User: How can a minibinder grip a site that mixes exposed loop backbone, charged side chains and greasy helical patches? The target is a CoA-binding protein from Myxococcia.

Target: MGLKEEFVAEKSLAIVGVSRTRGFGNLALKELRAKGYEVFPVNAKAETVEGERCFKSLDELPKTVGGVITVVPPAQTEKVVEDCVRLGIKRVWMQQGSESPGAIKLCEEKGIPAVHGACVMMYAQPAGFHKFHAFVWKLLGKL

Starting binder: SIRRIIRRLMRIARRIMRILLRRAGYSSMEHFLYGDYADEDYDDDDDDDGEGSEETEEEEKMIYYLYQIYTPLRHILRRL

Predicted structure:
Amino acid sequence: MGLKEEFVAEKSLAIVGVSRTRGFGNLALKELRAKGYEVFPVNAKAETVEGERCFKSLDELPKTVGGVITVVPPAQTEKVVEDCVRLGIKRVWMQQGSESPGAIKLCEEKGIPAVHGACVMMYAQPAGFHKFHAFVWKLLGKL
Amino acid sequence: SIRRIIRRLMRIARRIMRILLRRAGYSSMEHFLYGDYADEDYDDDDDDDGEGSEETEEEEKMIYYLYQIYTPLRHILRRL
């Protein structure tokens, strides 16, 4: 079983990079929850996200959280990984566009299994081919 | 040739992504990808709304899926 499959086997996840209003992080939060994941939104600037409590830092999360997804610019990803190391987070997924060489190296040095260069949404839903096909078809029909 | 086909697909994807980003109210792909984290000046309180609609969410999903298609195509093109 590969790192990607091992990550999405964790049912309690955190997303660092949700926004007060909207964005990819918020879309991912909603989609993962719809797939049955327990997902904790993290944003130091937000008290709520999607109508629910937002956590200001990884420190506030329950210890049951098995993986952290980063959806922040690469410049900020290393700090997130430093926090993961400090807190003993078992797995990291650097969402496509969020990876940085420094963060990847830090994960390697500290022995944290890290996925990068891939989109977590493509792996969290194996049945997503049907939903993706239907969604694209429906959207093309509106255009 | 395969290379020419891939280039054409990538151009179409970029154009559609640009249109959808504008329709959904995003100033850039970085604004969509990173939201609050993109730049402290991007989406401060001067933005008109954060209102989500069914059309906006569908546009966001399409932007996301096009981006997921675009990135591997660029990688494949570099390998050819």
């Amino acid at each position: 079983m590969g790192l990607k499959e091992e990550f999405v086997a964790e049912k309690s996840l955190a997303i660092v990079g949700v926004s007060r209003t909207r964005g990819f992080g918020n879309l991912a939060l909603k989609e993962l929850r719809a797939k049955g994941y327990e997902v904790f939104p993290v944003n130091a600037k937000a008290e709520t996200v999607e109508g629910e409590r937002c956590f200001k830092s990884l420190d506030e999360l329950p210890k049951t959280v098995g993986g952290v997804i980063t959806v922040v610019p690469p410049a900020q990803t290393e700090k997130v990984v430093e926090d993961c190391v400090r807190l003993g987070i078992k797995r990291v997924w650097m969402q496509q566009g969020s990876e940085s060489p420094g963060a990847i190296k830090l994960c390697e040095e500290k022995g944290i299994p890290a996925v990068h260069g891939a989109c977590v949404m493509m792996y969290a839903q194996p049945a997503g081919f049907h939903k993706f096909h239907a969604f694209v078809w429906k959207l093309l029909g509106k255009l | 040739s395969i290379r020419r086909i891939i280039r054409r697909l990538m151009r179409i994807a970029r154009r559609i992504m640009r249109i959808l980003l504008r329709r959904a109210g995003y100033s850039s792909m970085e604004h969509f990808l990173y939201g609050d984290y993109a730049d402290e000046d991007y989406d401060d309180d001067d933005d008109d709304d954060g209102e989500g609609s069914e059309e906006t969410e569908e546009e966001e999903k399409m932007i996301y899926y096009l981006y997921q298609i675009y990135t591997p195509l660029r990688h494949i093109l570099r390998r050819l």

Reply: It has to replace the water around polar groups with well-placed partners while covering nonpolar surface. All structures and binding changes here are computed, not observed. Each variant edits the binder and is compared with the incumbent, the best design so far.

User: Characterise the outcome of Y37T+E58A+Y64I+T71H. Loop residue Y37 rests on target G17, N43, V72 and P73. In helix 3, E58 has no steady partner, Y64 meets target F24, C119 and M121, and T71 hydrogen-bonds to target Q96.

Reply: Predicted binding is about unchanged, so the start stays. T37 keeps target G17 and adds a backbone bond to Q76, I64 remains on nonpolar surface, and H71 loses its bond. Gains may offset losses.

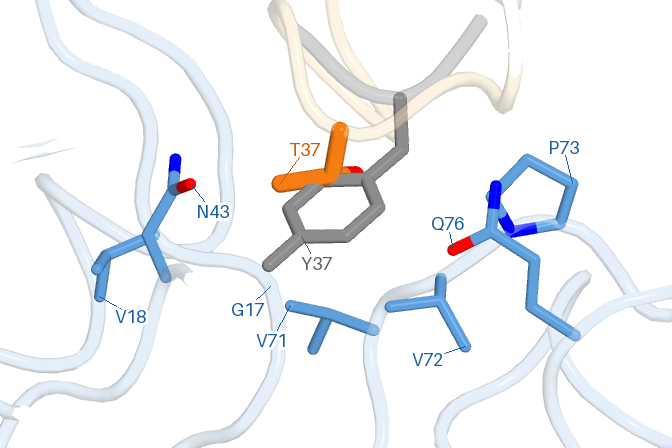
Y37T near target G17, P73 and Q76, with the old side chain gray, the new orange and target residues blue. These views use one predicted model apiece and draw its polar contacts as dashes; the text goes by what most predictions agree on, which may be fewer bonds.

User: If I introduce L33G+K61V, does binding drop? L33, in helix 2, grazes target F24 and V71. K61, in helix 3, lies on target L27 and salt-bridges E31.

Reply: Yes, it is predicted to drop, with no reliable pose. Valine cannot form that bridge, and glycine may loosen the helix.

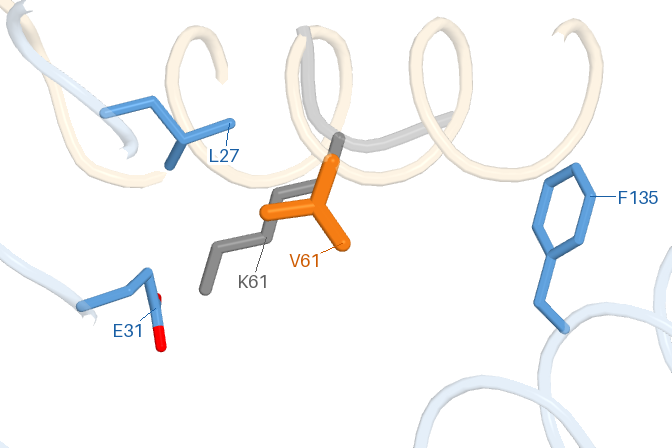
K61V beside target L27, E31 and F135.

User: After E40N+E60K, does binding go down? Loop residue E40 has no lasting contact, while E60 in helix 3 brushes target R22 and L27.

Reply: Yes, the prediction falls and the placement is uncertain. Lysine near the target's arginine could be repelled, though the edits are not separated.

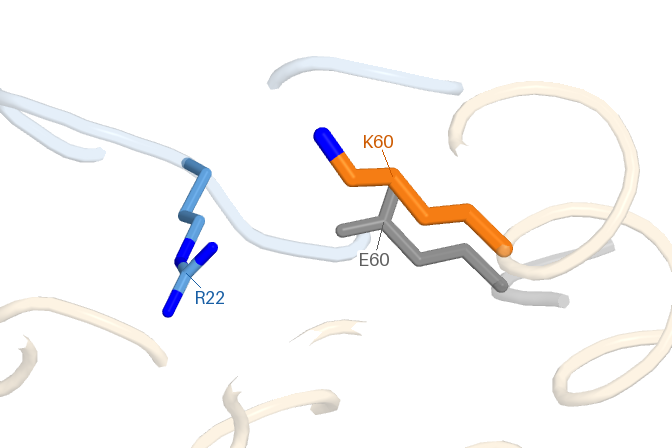
E60K near target R22.

User: Up, down or flat after L33K+E57A? L33 skims target F24 and V71, and E57 in helix 3 salt-bridges target K30.

Reply: Flat, as modelled, and neither edit is kept. K33 skims the same residues and A57 loses the bridge, which therefore looks dispensable.

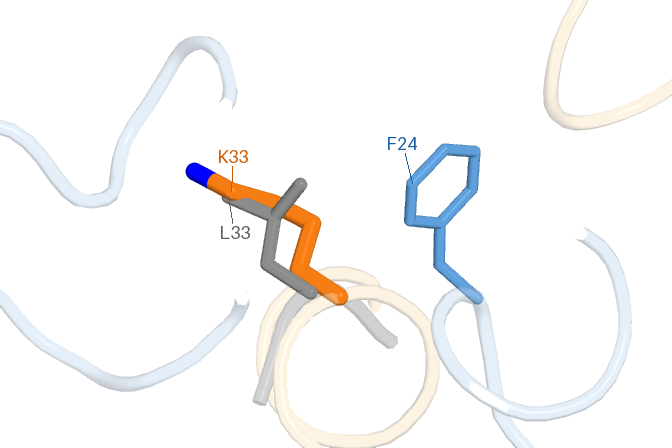
L33K beside target F24.

User: Characterise Y37N+E58M+M62G+Y64A. Y37 lies against the target's G17 and V72 loops, Y64 covers target F24, C119 and M121, and E58 and M62 in helix 3 lack steady partners.

Reply: Predicted binding improves, making this the incumbent. N37 hydrogen-bonds to the backbone of target G17 and V18, and its own backbone bonds to Q76. M58 reaches target F135, A64 retains only F24, and G62 stays unengaged. An amide satisfying exposed backbone and a methionine covering a ring are plausible gains, but no edit can take sole credit.

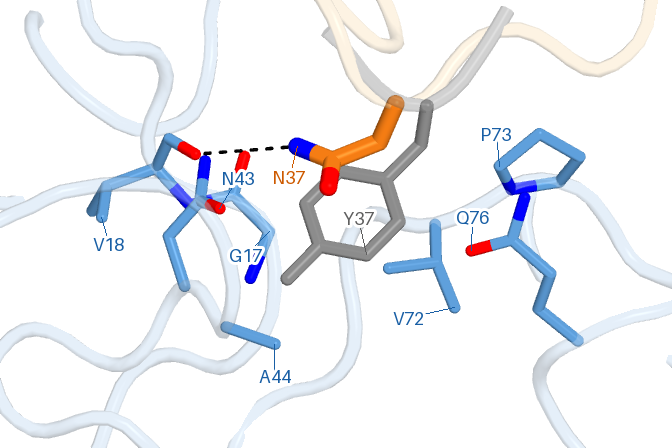
Y37N among target G17, V18, V72 and Q76.

User: Does binding fall with A24D+Y26W+L33N+K61R? A24, in helix 1, makes a backbone bond to target R22. Loop residue Y26 lies on target R22 and G23, bonding to the latter's backbone. L33 is marginal, and K61 meets target L27, E31 and F135.

Reply: Yes, sharply in the prediction, and no dependable pose emerges. Tryptophan lacks tyrosine's hydroxyl and may fit the loop poorly, but any of these edits could contribute.

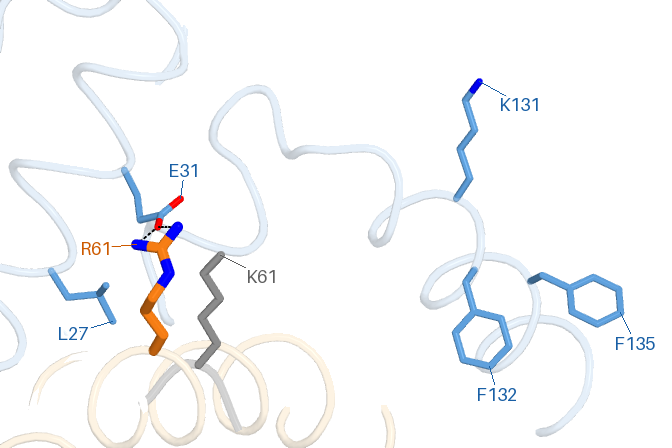
K61R near target L27, E31 and F135.

User: After N37D+Y65F, is binding lower? N37 bonds to target G17 and V18. Y65, in helix 3, touches target M122, H133 and V136, bonding to H133.

Reply: Yes, it is predicted to be lower. D37 turns toward target R20, N43 and K45, binder D36 loses its R20 bridge, and F65 disengages. Aspartate cannot donate hydrogen bonds as the amide does, and may compete with its neighbour for the arginine.

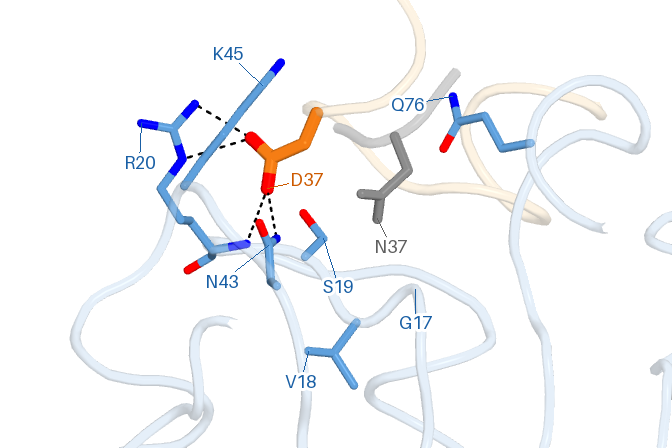
N37D among target G17, V18, R20, N43 and K45.

User: Up, down or flat with L33A+Y34F? L33 hardly reaches the target. Y34, in helix 2, rests on target V72, P73 and G97, bonding to G97's backbone.

Reply: Down, by prediction. F34 still fits there, adding target V71 and S98, but the bond is gone. The missing hydroxyl is a likely cost, although A33 may share the blame.

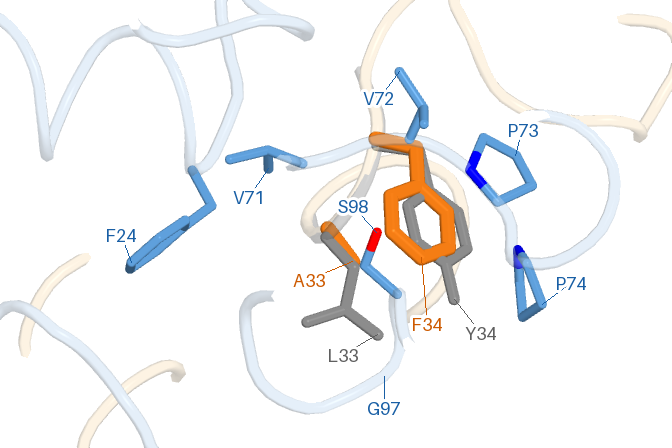
Y34F+L33A near target F24, V72, P73 and G97.

User: What is the outcome of L9I+P72N? L9 in helix 1 makes no steady contact, and P72 in helix 3 grazes target Q96.

Reply: Stronger predicted binding, and both edits carry forward. N72 hydrogen-bonds to target Q96, binder Q68 bonds to target C119's backbone, and I9 stays off the interface. Replacing proline may also relax the helix, though neither edit is tested alone.

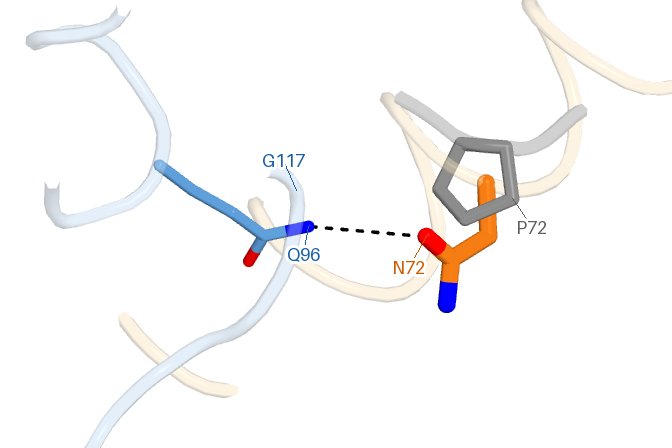
P72N near target Q96 and G117.

User: If I introduce D36E+Q68S, does binding weaken? Loop residue D36 salt-bridges target R20 and bonds to S19, N43 and K45. Q68, in helix 3, touches target Q96 and bonds to C119.

Reply: No, it is predicted to strengthen, giving a new incumbent. E36 keeps that network except for target K45, while S68 bonds to target Q96 and touches M122. The longer acid or the compact hydroxyl may sit more comfortably.

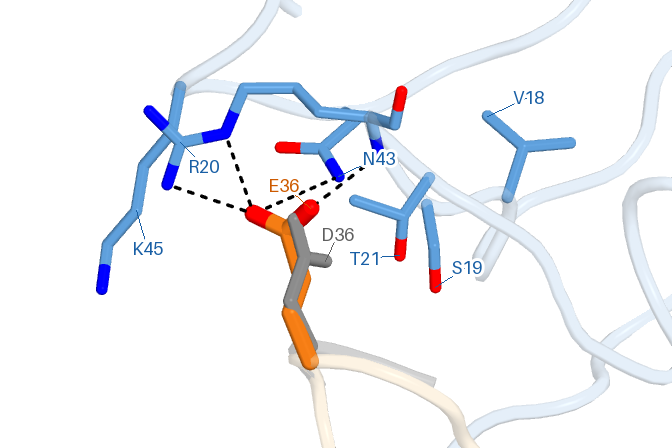
D36E beside target S19, R20, N43 and K45.

User: After H31T+F32T+E55Y+T71L, does binding decline? In helix 2, H31 has no steady partner, while F32 lies on target G23 and F24 and pairs backbones with F24. In helix 3, E55 brushes target K142 and T71 bonds to target Q96.

Reply: Yes, a large decline is predicted, without a trustworthy pose. Losing the F32 ring is a plausible cause. L71 cannot keep its side-chain bond either, but H71 lost that earlier without an overall penalty.

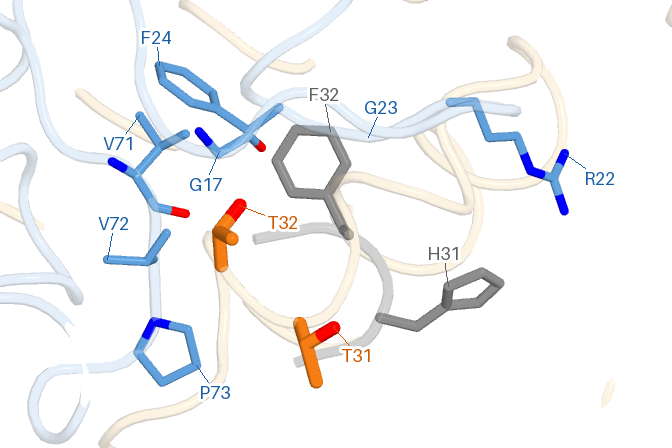
F32T+H31T laid onto the earlier design's pose, near target R22, G23 and F24.

User: Up, down or flat for G52D+Y65F? G52 is a loop residue without a partner, and Y65 now rests on target M121, M122 and F132.

Reply: Predicted flat, so the incumbent stands. D52 stays unengaged, and F65 meets target M122 and H133. The hydroxyl seems optional, which points toward N37D in the earlier N37D+Y65F loss.

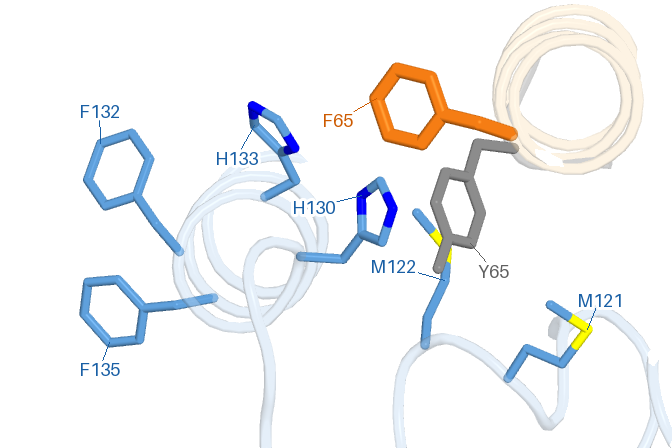
Y65F near target M121, M122, F132 and H133.

User: Characterise L33E+A64V. L33 skirts target F24, V71 and Q96, and A64 touches target F24.

Reply: Predicted binding is greatly impaired. The edited positions' contacts change little and do not explain it, though binder S68 loses target Q96 and binder Y65 loses target F132. Acid near nonpolar surface could be costly. Bulk alone is a weak explanation, since position 64 has accommodated tyrosine and isoleucine.

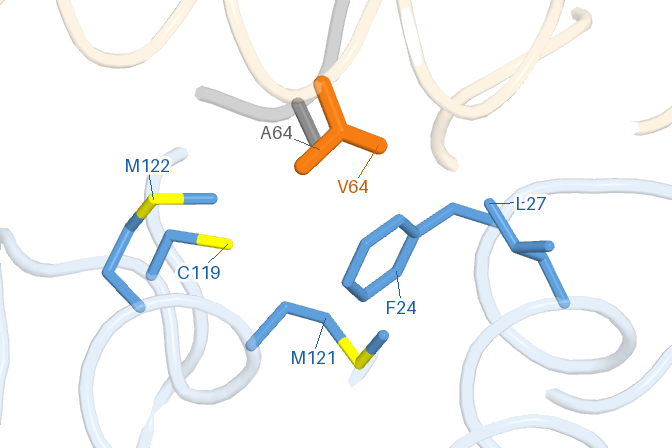
A64V near target F24, L27 and M121.

User: Does E36S+D39E+M58L+Y65A reduce binding? E36 bridges to target R20, loop residue D39 touches target P73, M58 meets target F135 and K138, and Y65 covers the target's M122 patch.

Reply: Yes, a reduction is predicted. S36 keeps target S19 and N43 but loses R20, E39 and L58 disengage, and A65 only grazes target M122. Lost charge pairing and lost packing probably add up.

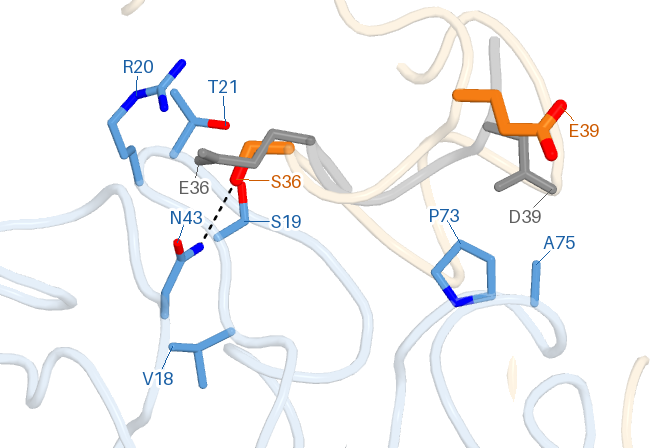
E36S+D39E near target S19, R20, N43 and P73.

User: After Y26L+D39N, does binding go down? Y26 lies on target R22 and bonds to G23, and D39 touches target P73.

Reply: Yes, steeply, as computed. L26 keeps only target R22, N39 disengages, and binder E36 and N37 lose bonds to target S19 and G17. Tyrosine may brace this whole stretch, although D39N is not ruled out.

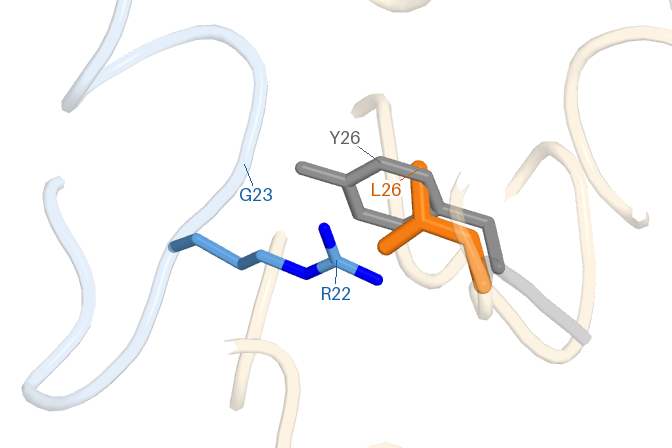
Y26L beside target R22 and G23.

User: Up, down or flat after D44E+D47L? Both are loop residues with no steady contact.

Reply: Flat in the prediction, and neither is adopted. E44 gains a salt bridge to target R20, while L47 stays free. A bridge from a flexible loop may add little.

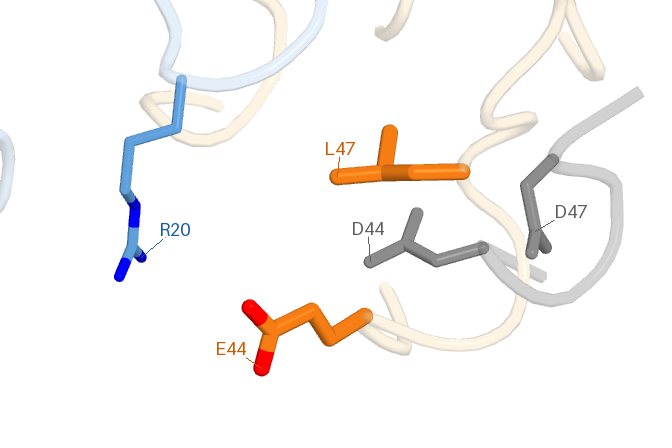
D44E+D47L near target R20, with the old binder laid onto the new pose.

User: Characterise L33R+E36R+E54F+E55K. L33 is marginal, E36 pairs with target R20, and E54 and E55 in helix 3 brush target K138 and K142.

Reply: Impaired binding is predicted, and the pose shifts. R36 merely grazes target S19, R33 stays marginal, F54 and K55 find no partner, and binder N37 loses its bonds. Repulsion between R36 and target R20 is a likely contributor.

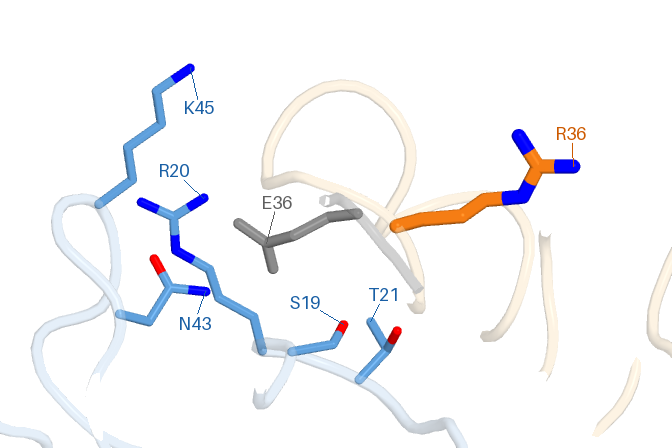
E36R near target S19, R20 and N43.

User: If I introduce D44E+Y65F, does binding drop? D44 is unpaired, and Y65 meets target M121, M122 and F132.

Reply: No, it is predicted to hold steady, and the incumbent remains. F65 touches target M122 and V136, again suggesting either ring serves. E44 forms no bridge here, so that contact looks unreliable.

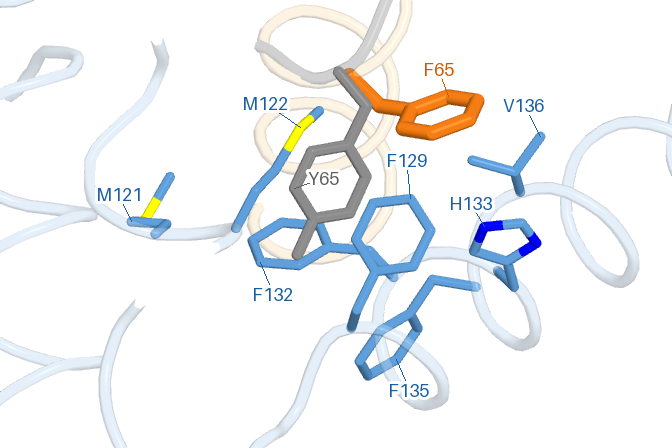
Y65F near target M122, F132 and V136.

User: After H31M+N37D+K61Y+N72R, is binding weaker? H31 is unengaged, N37 bonds to target G17 and V18, K61 bridges to target E31, and N72 bonds to target Q96.

Reply: Yes, it is expected to weaken. M31 stays unengaged, Y61 bonds to target G128's backbone and R72 to target Y123. D37 abandons its backbone partners, and binder E36 loses target S19. The new contacts apparently fail to repay those losses and the broken bridge.

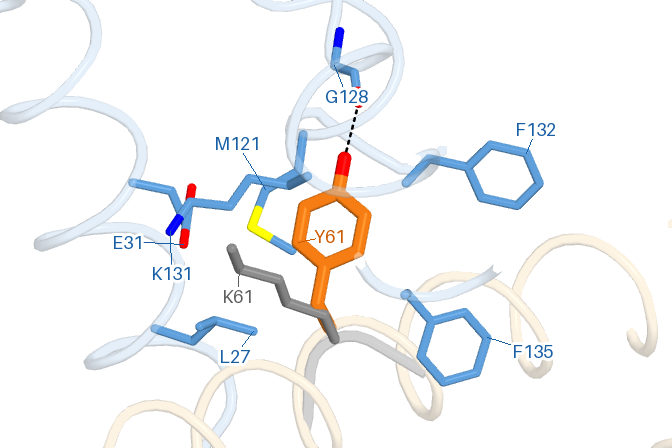
K61Y near target E31, M121, G128 and F132.

User: Which design is best overall, and what does this target want?

Reply: The best carries L9I+D36E+Y37N+E58M+M62G+Y64A+Q68S+P72N. It has a confidently modelled interface and is predicted to bind far better than the start.

Final binder: SIRRIIRRIMRIARRIMRILLRRAGYSSMEHFLYGENADEDYDDDDDDDGEGSEETEMEEKGIAYLYSIYTNLRHILRRL

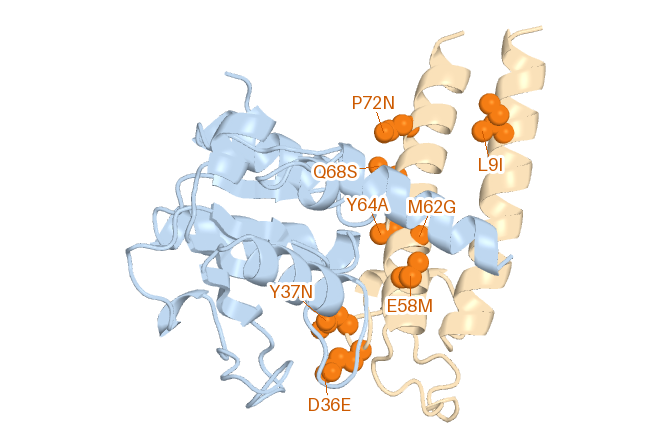
The whole final complex, target pale blue and binder pale orange, with side chains that differ from the start as orange spheres.

Because the edits come in groups, residue preferences are inferences. The predictions favor an acid at binder position 36 for target R20, beside a neutral amide at 37 for the G17 and V18 backbone. They favor binder Y26 and Y34, whose rings cover loops while their hydroxyls reach target G23 and G97, with binder F32 against target F24.

Along binder helix 3, they favor M58 on target F135, K61 paired with target E31, a small residue at 64, an aromatic ring at 65, and small polar residues at 68, 71 and 72 around target Q96.

They disfavor positive charge at binder 36 or 60, aspartate at 37, and replacing binder Y26, F32 or K61. Binder position 33 tolerates lysine, but every other replacement tried appears in a losing variant. Extra salt bridges from the acidic loop bring no clear predicted gain.